Engineer: The target is UDP-glucose 4-epimerase, with this sequence: MKRLSSTPKALEVVTMLEDKFGRLMFYQAGGCCEGTQPQCFEEGGFYLRTGDVCIGQIKDFKFWIDKDLFEYWKFSHFELDVVDGFGPGGFSLETPYGKTFKVNYTLFSPDELDQLEPISRFGED

The starting minibinder has this sequence: MISAEIYKKGNRLRNYAYLITEEIDERLKLEFEDVDEADAIAEFYRQANKIVGKYRIFEYDIRFIDLN

Analyst: All the structures and binding effects discussed here are computed predictions, not laboratory measurements.

Engineer: Does changing the binder's isoleucine 20 to aspartate and alanine 38 to proline reduce predicted binding?

Analyst: Yes, it reduces it, so the starting design stays. Ile20, on strand 2, only grazes target Phe91, while Ala38, in the helix, rests against target Tyr97. The variant has no reliably modelled position on the target. A charge near an aromatic ring could be costly, as could a proline in the helix, but this step cannot separate the two.

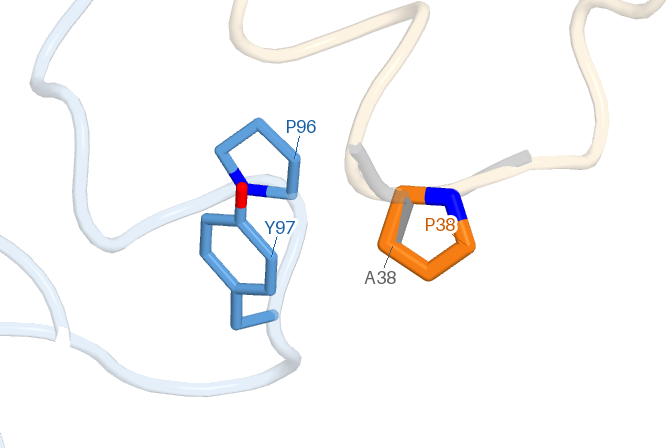
Alanine 38 to proline near target Pro96 and Tyr97, with the old side chain in gray, the new one in orange and target residues in blue. Dashes in these pictures mark polar contacts in a single prediction; the text counts only contacts that most of the models share.

Engineer: Is the variant with tyrosine 18 to phenylalanine and aspartate 39 to tyrosine a stronger binder than the starting design?

Analyst: No, it is predicted to be far weaker, and neither change is kept. Tyr18, on the binder's strand 2, lies against target Phe91. Asp39, in its helix, forms a salt bridge with target Lys20 and a hydrogen bond to target Tyr97. The new arrangement is uncertain, but a neutral tyrosine cannot keep that salt bridge. Removing the hydroxyl at position 18 may also matter.

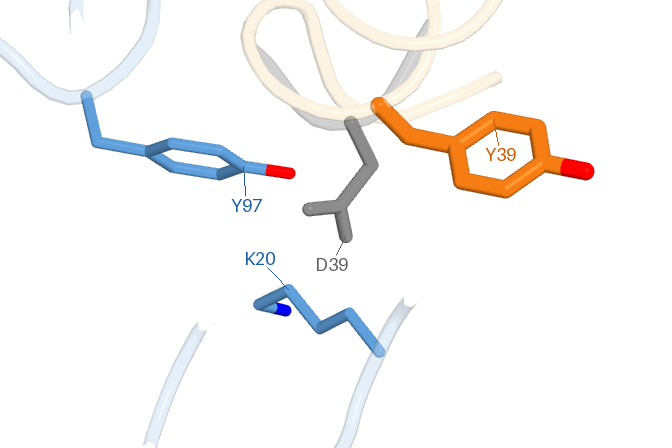
Aspartate 39 to tyrosine near target Lys20 and Tyr97, with the variant overlaid on the earlier design's pose.

Engineer: Suppose someone changes aspartate 39 to tyrosine along with arginine 56 to phenylalanine. Is that an upgrade for binding?

Analyst: No, a large predicted downgrade, so both are dropped. Arg56, in a binder loop, forms salt bridges with target Asp52 and Asp66. It also hydrogen bonds to the target's Tyr27 and Tyr47 backbone, and lies along its Phe46 and Arg49. The variant cannot be placed with confidence, but phenylalanine offers neither the charge nor the side-chain donors for those polar contacts.

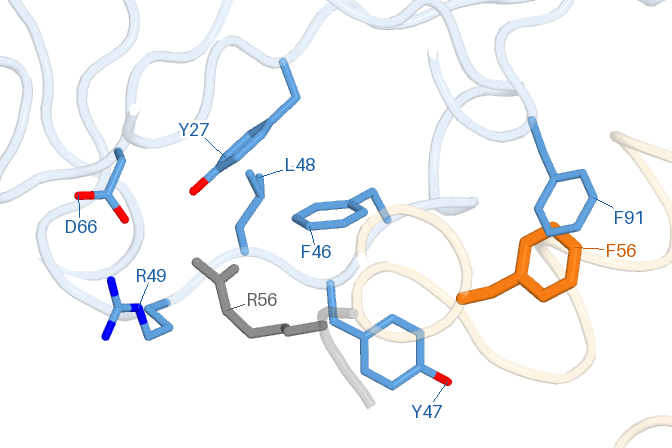
Arginine 56 to phenylalanine near target Tyr27, Phe46, Arg49 and Asp66, with the variant overlaid on the earlier design's pose.

Engineer: Does lysine 54 to proline leave affinity intact?

Analyst: Yes, predicted affinity is intact, though without a gain the change is not adopted. Lys54, at the end of the binder's helix, leans on target Tyr47, which proline only brushes. Meanwhile binder Tyr60 gains contact with target Gly90. The lysine's contact seems dispensable, and a helix end may accommodate proline more easily than its middle would.

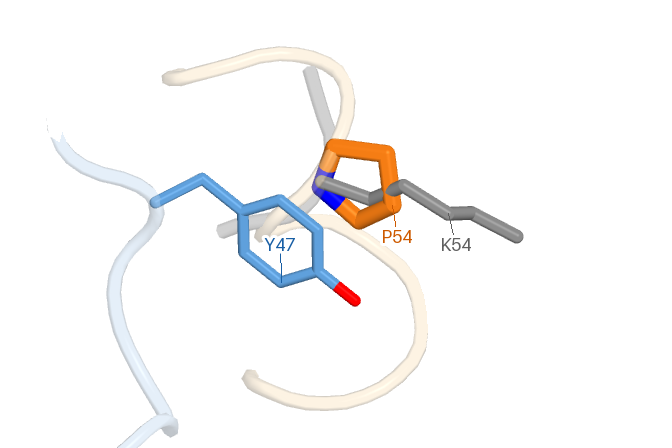
Lysine 54 to proline beside target Tyr47.

Engineer: Do phenylalanine 58 to histidine and isoleucine 62 to histidine give better affinity?

Analyst: No, computed affinity is about equal, and the starting design stays. In the binder's loop, Phe58 contacts target Tyr27 and Ala29. His58 instead meets target Ala29 and Phe46, with a backbone hydrogen bond to target Gln39. Position 62, on strand 4, goes from no lasting contact to skimming target Gly90. Elsewhere, target Phe91 trades binder Tyr18 and Val52 for Ala4, and binder Tyr60 reaches target Gly90. These gains and losses may cancel.

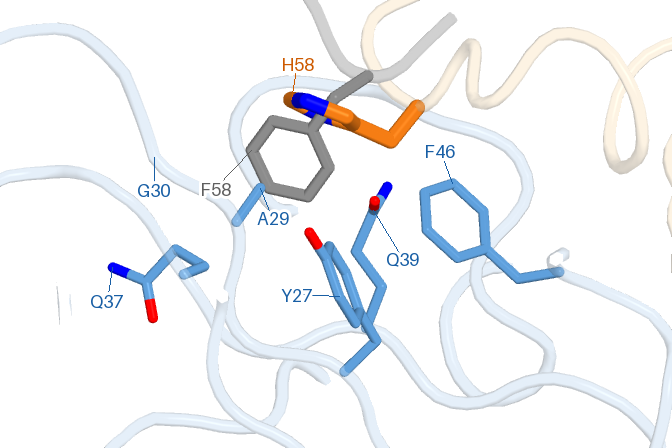
Phenylalanine 58 to histidine among target Tyr27, Ala29, Gln39 and Phe46.

Engineer: Up, down, or flat: binding after aspartate 39 to tyrosine alone?

Analyst: Down in the prediction, with no dependable bound arrangement, so Asp39 stays. This step isolates the change and suggests that the carboxylate's bonds to target Lys20 and Tyr97 matter. Both earlier pairs containing it fare worse still, hinting that their other changes add costs of their own.

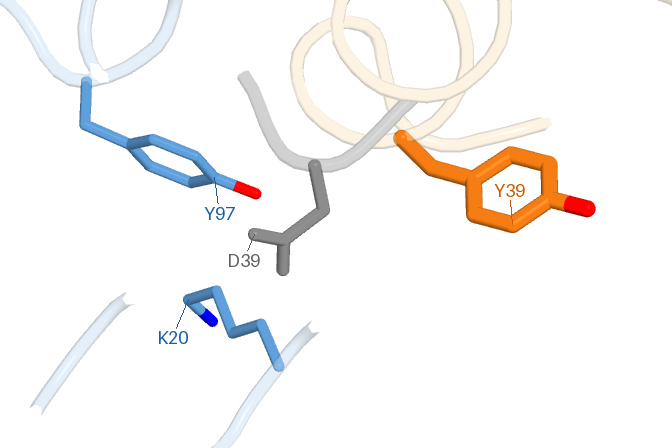
Aspartate 39 to tyrosine beside target Lys20 and Tyr97.

Engineer: Does tyrosine 45 to tryptophan, with tyrosine 60 to arginine, reduce binding?

Analyst: Yes, it reduces modelled binding, and the pair is discarded. Tyr45, in the binder's helix, fits against target Phe91, Thr95 and Pro96, while Tyr60, on strand 4, has no consistent target partner. Tryptophan may be too bulky for that space, but the variant's placement is unresolved and the arginine could also be responsible.

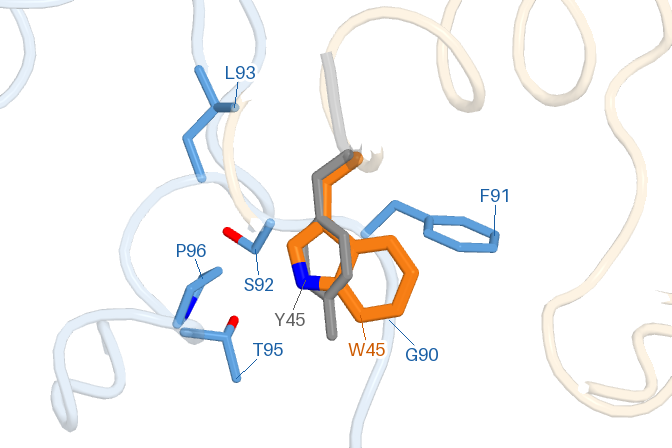
Tyrosine 45 to tryptophan by the target loop containing Phe91, Thr95 and Pro96.

Engineer: Is the lysine 29 to glutamate variant a stronger binder than the starting design?

Analyst: Yes, it is predicted to be far stronger, and it becomes the best design so far. Position 29, on strand 3, makes no persistent target contact with either side chain. Elsewhere, binder Ile2 and Ala4 replace Tyr18 against target Phe91, and binder Tyr60 hydrogen bonds to target Gln39. Reversing the charge may alter the overall electrostatics or how the sheet settles, but no direct contact explains the gain.

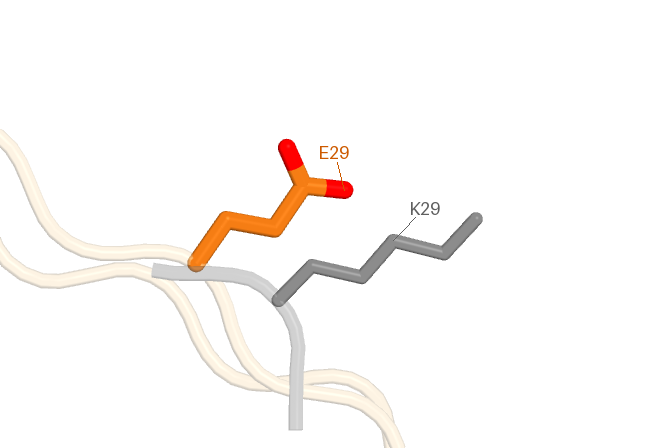
Lysine 29 to glutamate, with the old binder overlaid on the new pose and no target residue near enough to draw.

Engineer: Suppose someone adds the change of asparagine 15 to leucine. Is that an upgrade?

Analyst: Yes, an upgrade in expected binding, and Leu15 joins Glu29 in the best design so far. This strand 2 position has no stable contact with the target before or after, and binder Phe58 loses its contact with target Tyr27. The contacts do not explain the improvement. Leucine generally suits a strand better than asparagine does, so it may support the fold.

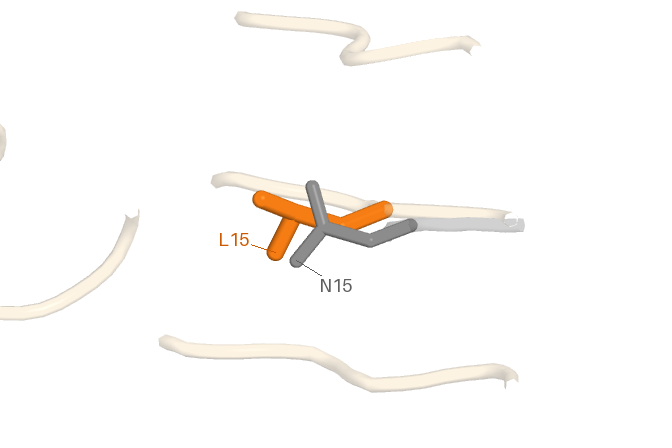
Asparagine 15 to leucine, with no target residue near enough to draw.

Engineer: Does alanine 4 to glutamate leave that design's affinity intact?

Analyst: No, predicted affinity drops sharply, so Ala4 stays. This small strand 1 residue sits against target Phe91, whereas glutamate holds no target contact. Binder Asn49 gains contact with that ring, but binder Phe58 and Ile62 lose target Phe46 and Gly90, respectively. A longer, charged side chain probably fits poorly into the nonpolar surface that receives the ring.

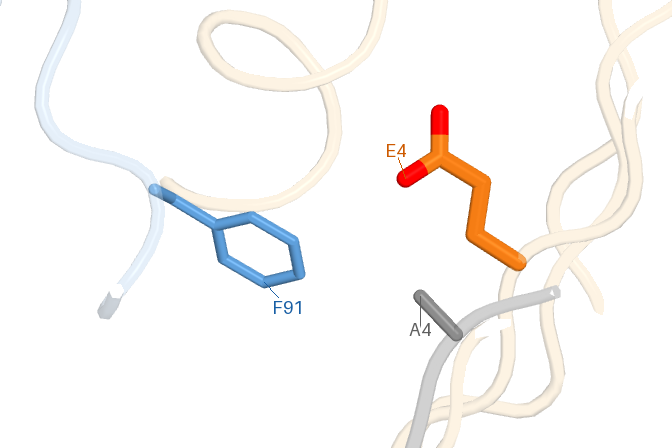
Alanine 4 to glutamate beside target Phe91.

Engineer: Does arginine 56 to tryptophan give better affinity than the best design so far has?

Analyst: No, poorer computed affinity, and Arg56 is retained. Tryptophan lies against the target's Tyr27, Phe46 and Arg49, but gives up the salt bridge to its Asp52 and the hydrogen bonds to its Tyr27 and Tyr47 backbone. Those bonds appear to be worth more than relief from the nearby positive charge of target Arg49.

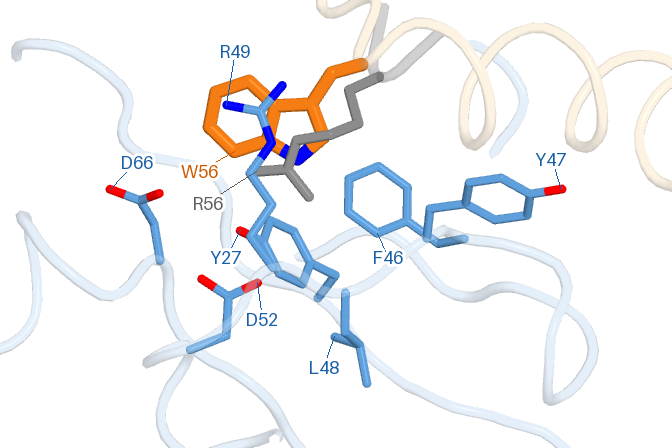
Arginine 56 to tryptophan among target Tyr27, Phe46, Tyr47, Arg49, Asp52 and Asp66.

Engineer: Up, down, or flat: binding after leucine 15 to methionine and valine 52 to phenylalanine?

Analyst: Up, as modelled, and both enter the best design so far. Position 15 still has no regular target partner. In the binder's helix, Val52 touches target Phe41, Phe46 and Phe91, while Phe52 keeps only Phe91. Binder Asn49 gains target Gly45, and binder Phe58 regains target Tyr27. Contact between aromatic rings may help, or the interface may settle better, but neither change can be credited alone.

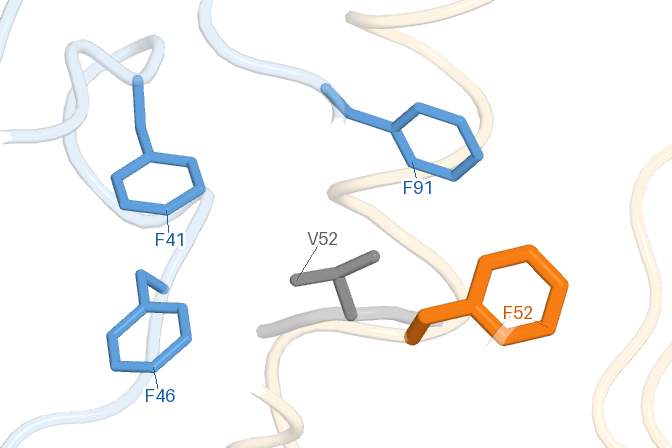
Valine 52 to phenylalanine near target Phe41, Phe46 and Phe91.

Engineer: Does tyrosine 45 to phenylalanine reduce binding?

Analyst: Yes, predicted binding falls, so Tyr45 stays. The ring still meets target Phe91 and Pro96 and adds Thr95, and binder Lys50 gains a salt bridge with target Glu42. However, binder Asn49 leaves target Gly45, and the backbone hydrogen bond between binder Gly53 and target Tyr47 disappears. The hydroxyl may help seat the helix, although it has no evident hydrogen bond to the target.

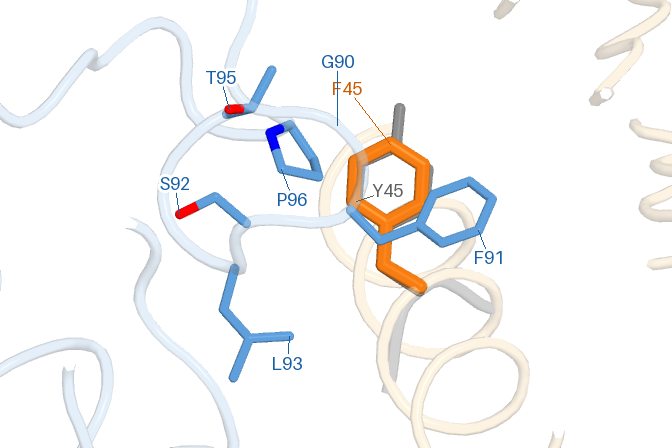
Tyrosine 45 to phenylalanine near target Phe91, Thr95 and Pro96.

Engineer: Is the tyrosine 60 to histidine variant a stronger binder than the best design so far?

Analyst: No, it is predicted to be equivalent, and it is not carried forward. Either ring on strand 4 rests against target Gly90 and Phe91, although binder Phe52 loses contact with the latter in the variant. A smaller aromatic side chain seems sufficient at position 60.

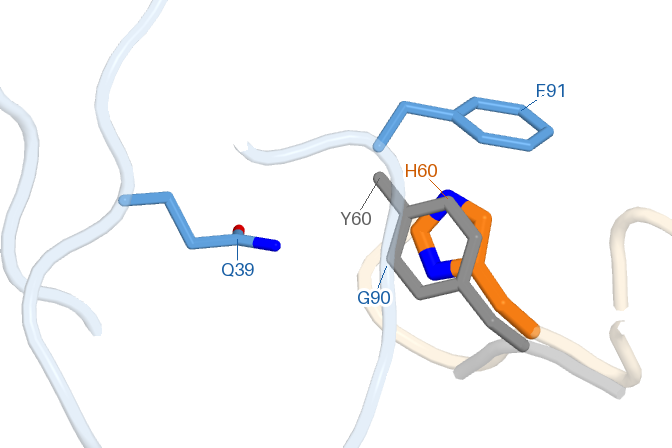
Tyrosine 60 to histidine near target Gln39, Gly90 and Phe91.

Engineer: Suppose someone changes arginine 46 to methionine. Is that an upgrade?

Analyst: No, a computed downgrade, so Arg46 stays. From the binder's helix, it lies along target Phe21 and Glu42 and forms a salt bridge with the glutamate. Methionine touches both and adds target Leu93, but cannot pair charges. Binder Asn49, Phe52 and Gly53 also lose their respective links to target Gly45, Phe91 and Tyr47. Extra nonpolar contact apparently does not make up for these losses.

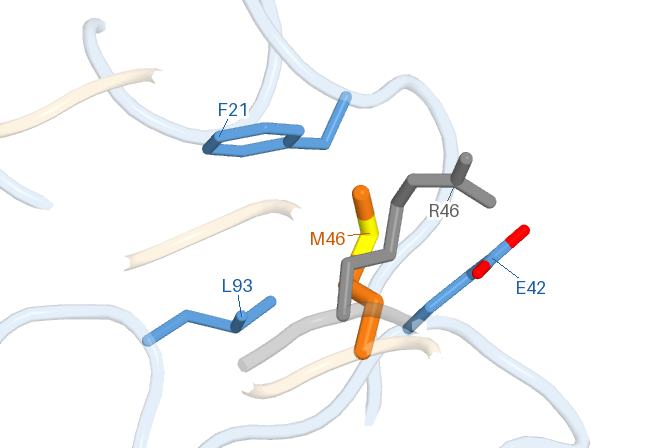
Arginine 46 to methionine among target Phe21, Glu42 and Leu93.

Engineer: Does asparagine 49 to lysine leave affinity intact?

Analyst: No, expected affinity drops, and Asn49 is kept. This helix residue touches target Phe41 and Gly45 and hydrogen bonds to the backbone of target Phe91. Lysine reaches the same residues without that bond, and binder Phe52 slips off target Phe91. A short, neutral amide probably suits this aromatic neighborhood better than a long, charged chain.

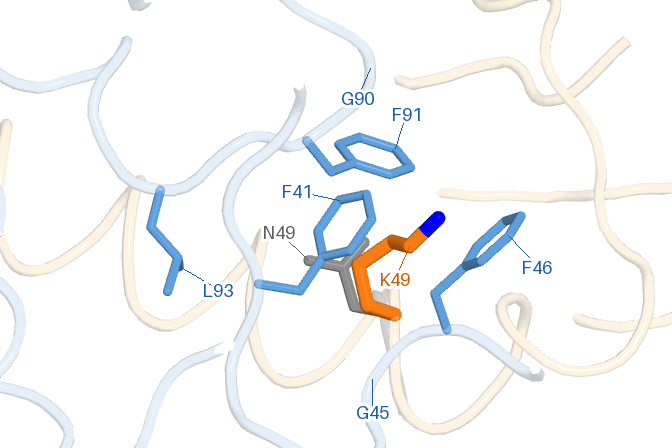
Asparagine 49 to lysine among target Phe41, Gly45 and Phe91.

Engineer: Does isoleucine 57 to valine give better affinity than the best design so far has?

Analyst: No, predicted affinity is about equal, so Ile57 stays. In the binder's loop, either side chain makes only glancing contact with target Phe46, which may be why trimming a carbon matters little.

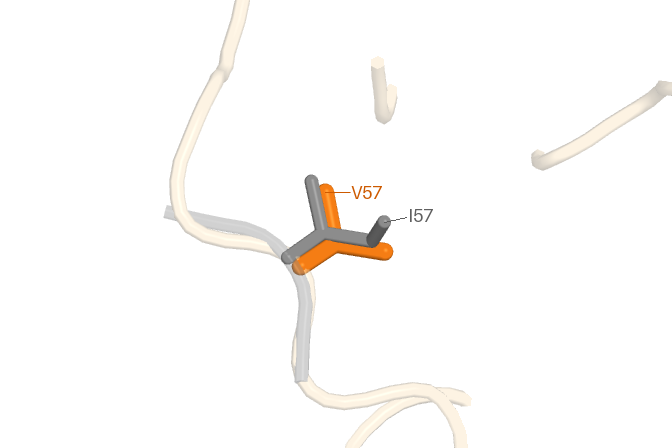
Isoleucine 57 to valine, with no target residue near enough to draw.

Engineer: Which design is best overall?

Analyst: The one carrying lysine 29 to glutamate, asparagine 15 to methionine by way of leucine, and valine 52 to phenylalanine. It is predicted to bind far better than the starting design, with a confidently modelled interface. Its sequence is: MISAEIYKKGNRLRMYAYLITEEIDERLELEFEDVDEADAIAEFYRQANKIFGKYRIFEYDIRFIDLN

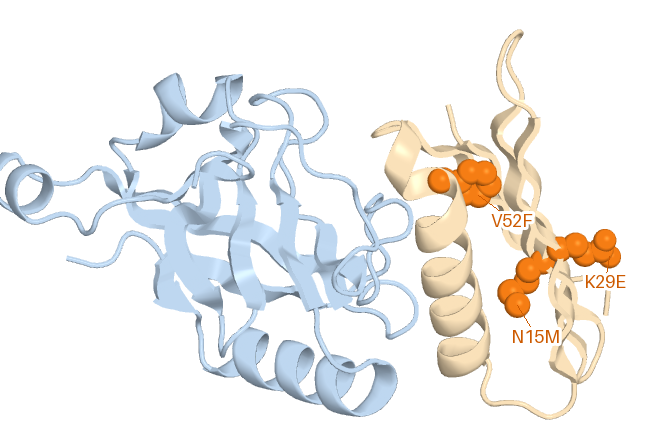
The whole final complex, with the target in pale blue, the binder in pale orange and side chains that differ from the start as orange spheres.

Engineer: What does this target want from a binder?

Analyst: The predictions favor a largely nonpolar cradle for target Phe91, built from binder Ile2, Ala4, Tyr45, Ala48, Phe52, Tyr60 and Ile62. Within it, they prefer small alanine to glutamate at position 4, and tyrosine to phenylalanine at 45.

Around that cradle, they favor matched polar groups: a carboxylate at binder position 39 for target Lys20 and Tyr97, arginine at 46 for target Glu42, an amide at 49 for the target's Phe91 backbone, and arginine at 56 for target Asp52, Asp66, Tyr27 and Tyr47. Away from direct contact, they favor glutamate at binder position 29 and a hydrophobic residue at 15. Positions 54, 57, 58, 60 and 62 each tolerate a substitution without benefit.

They argue against putting charge into the cradle, and against trading salt bridges or hydrogen bonds for hydrophobic bulk, even when the new side chain still touches the target.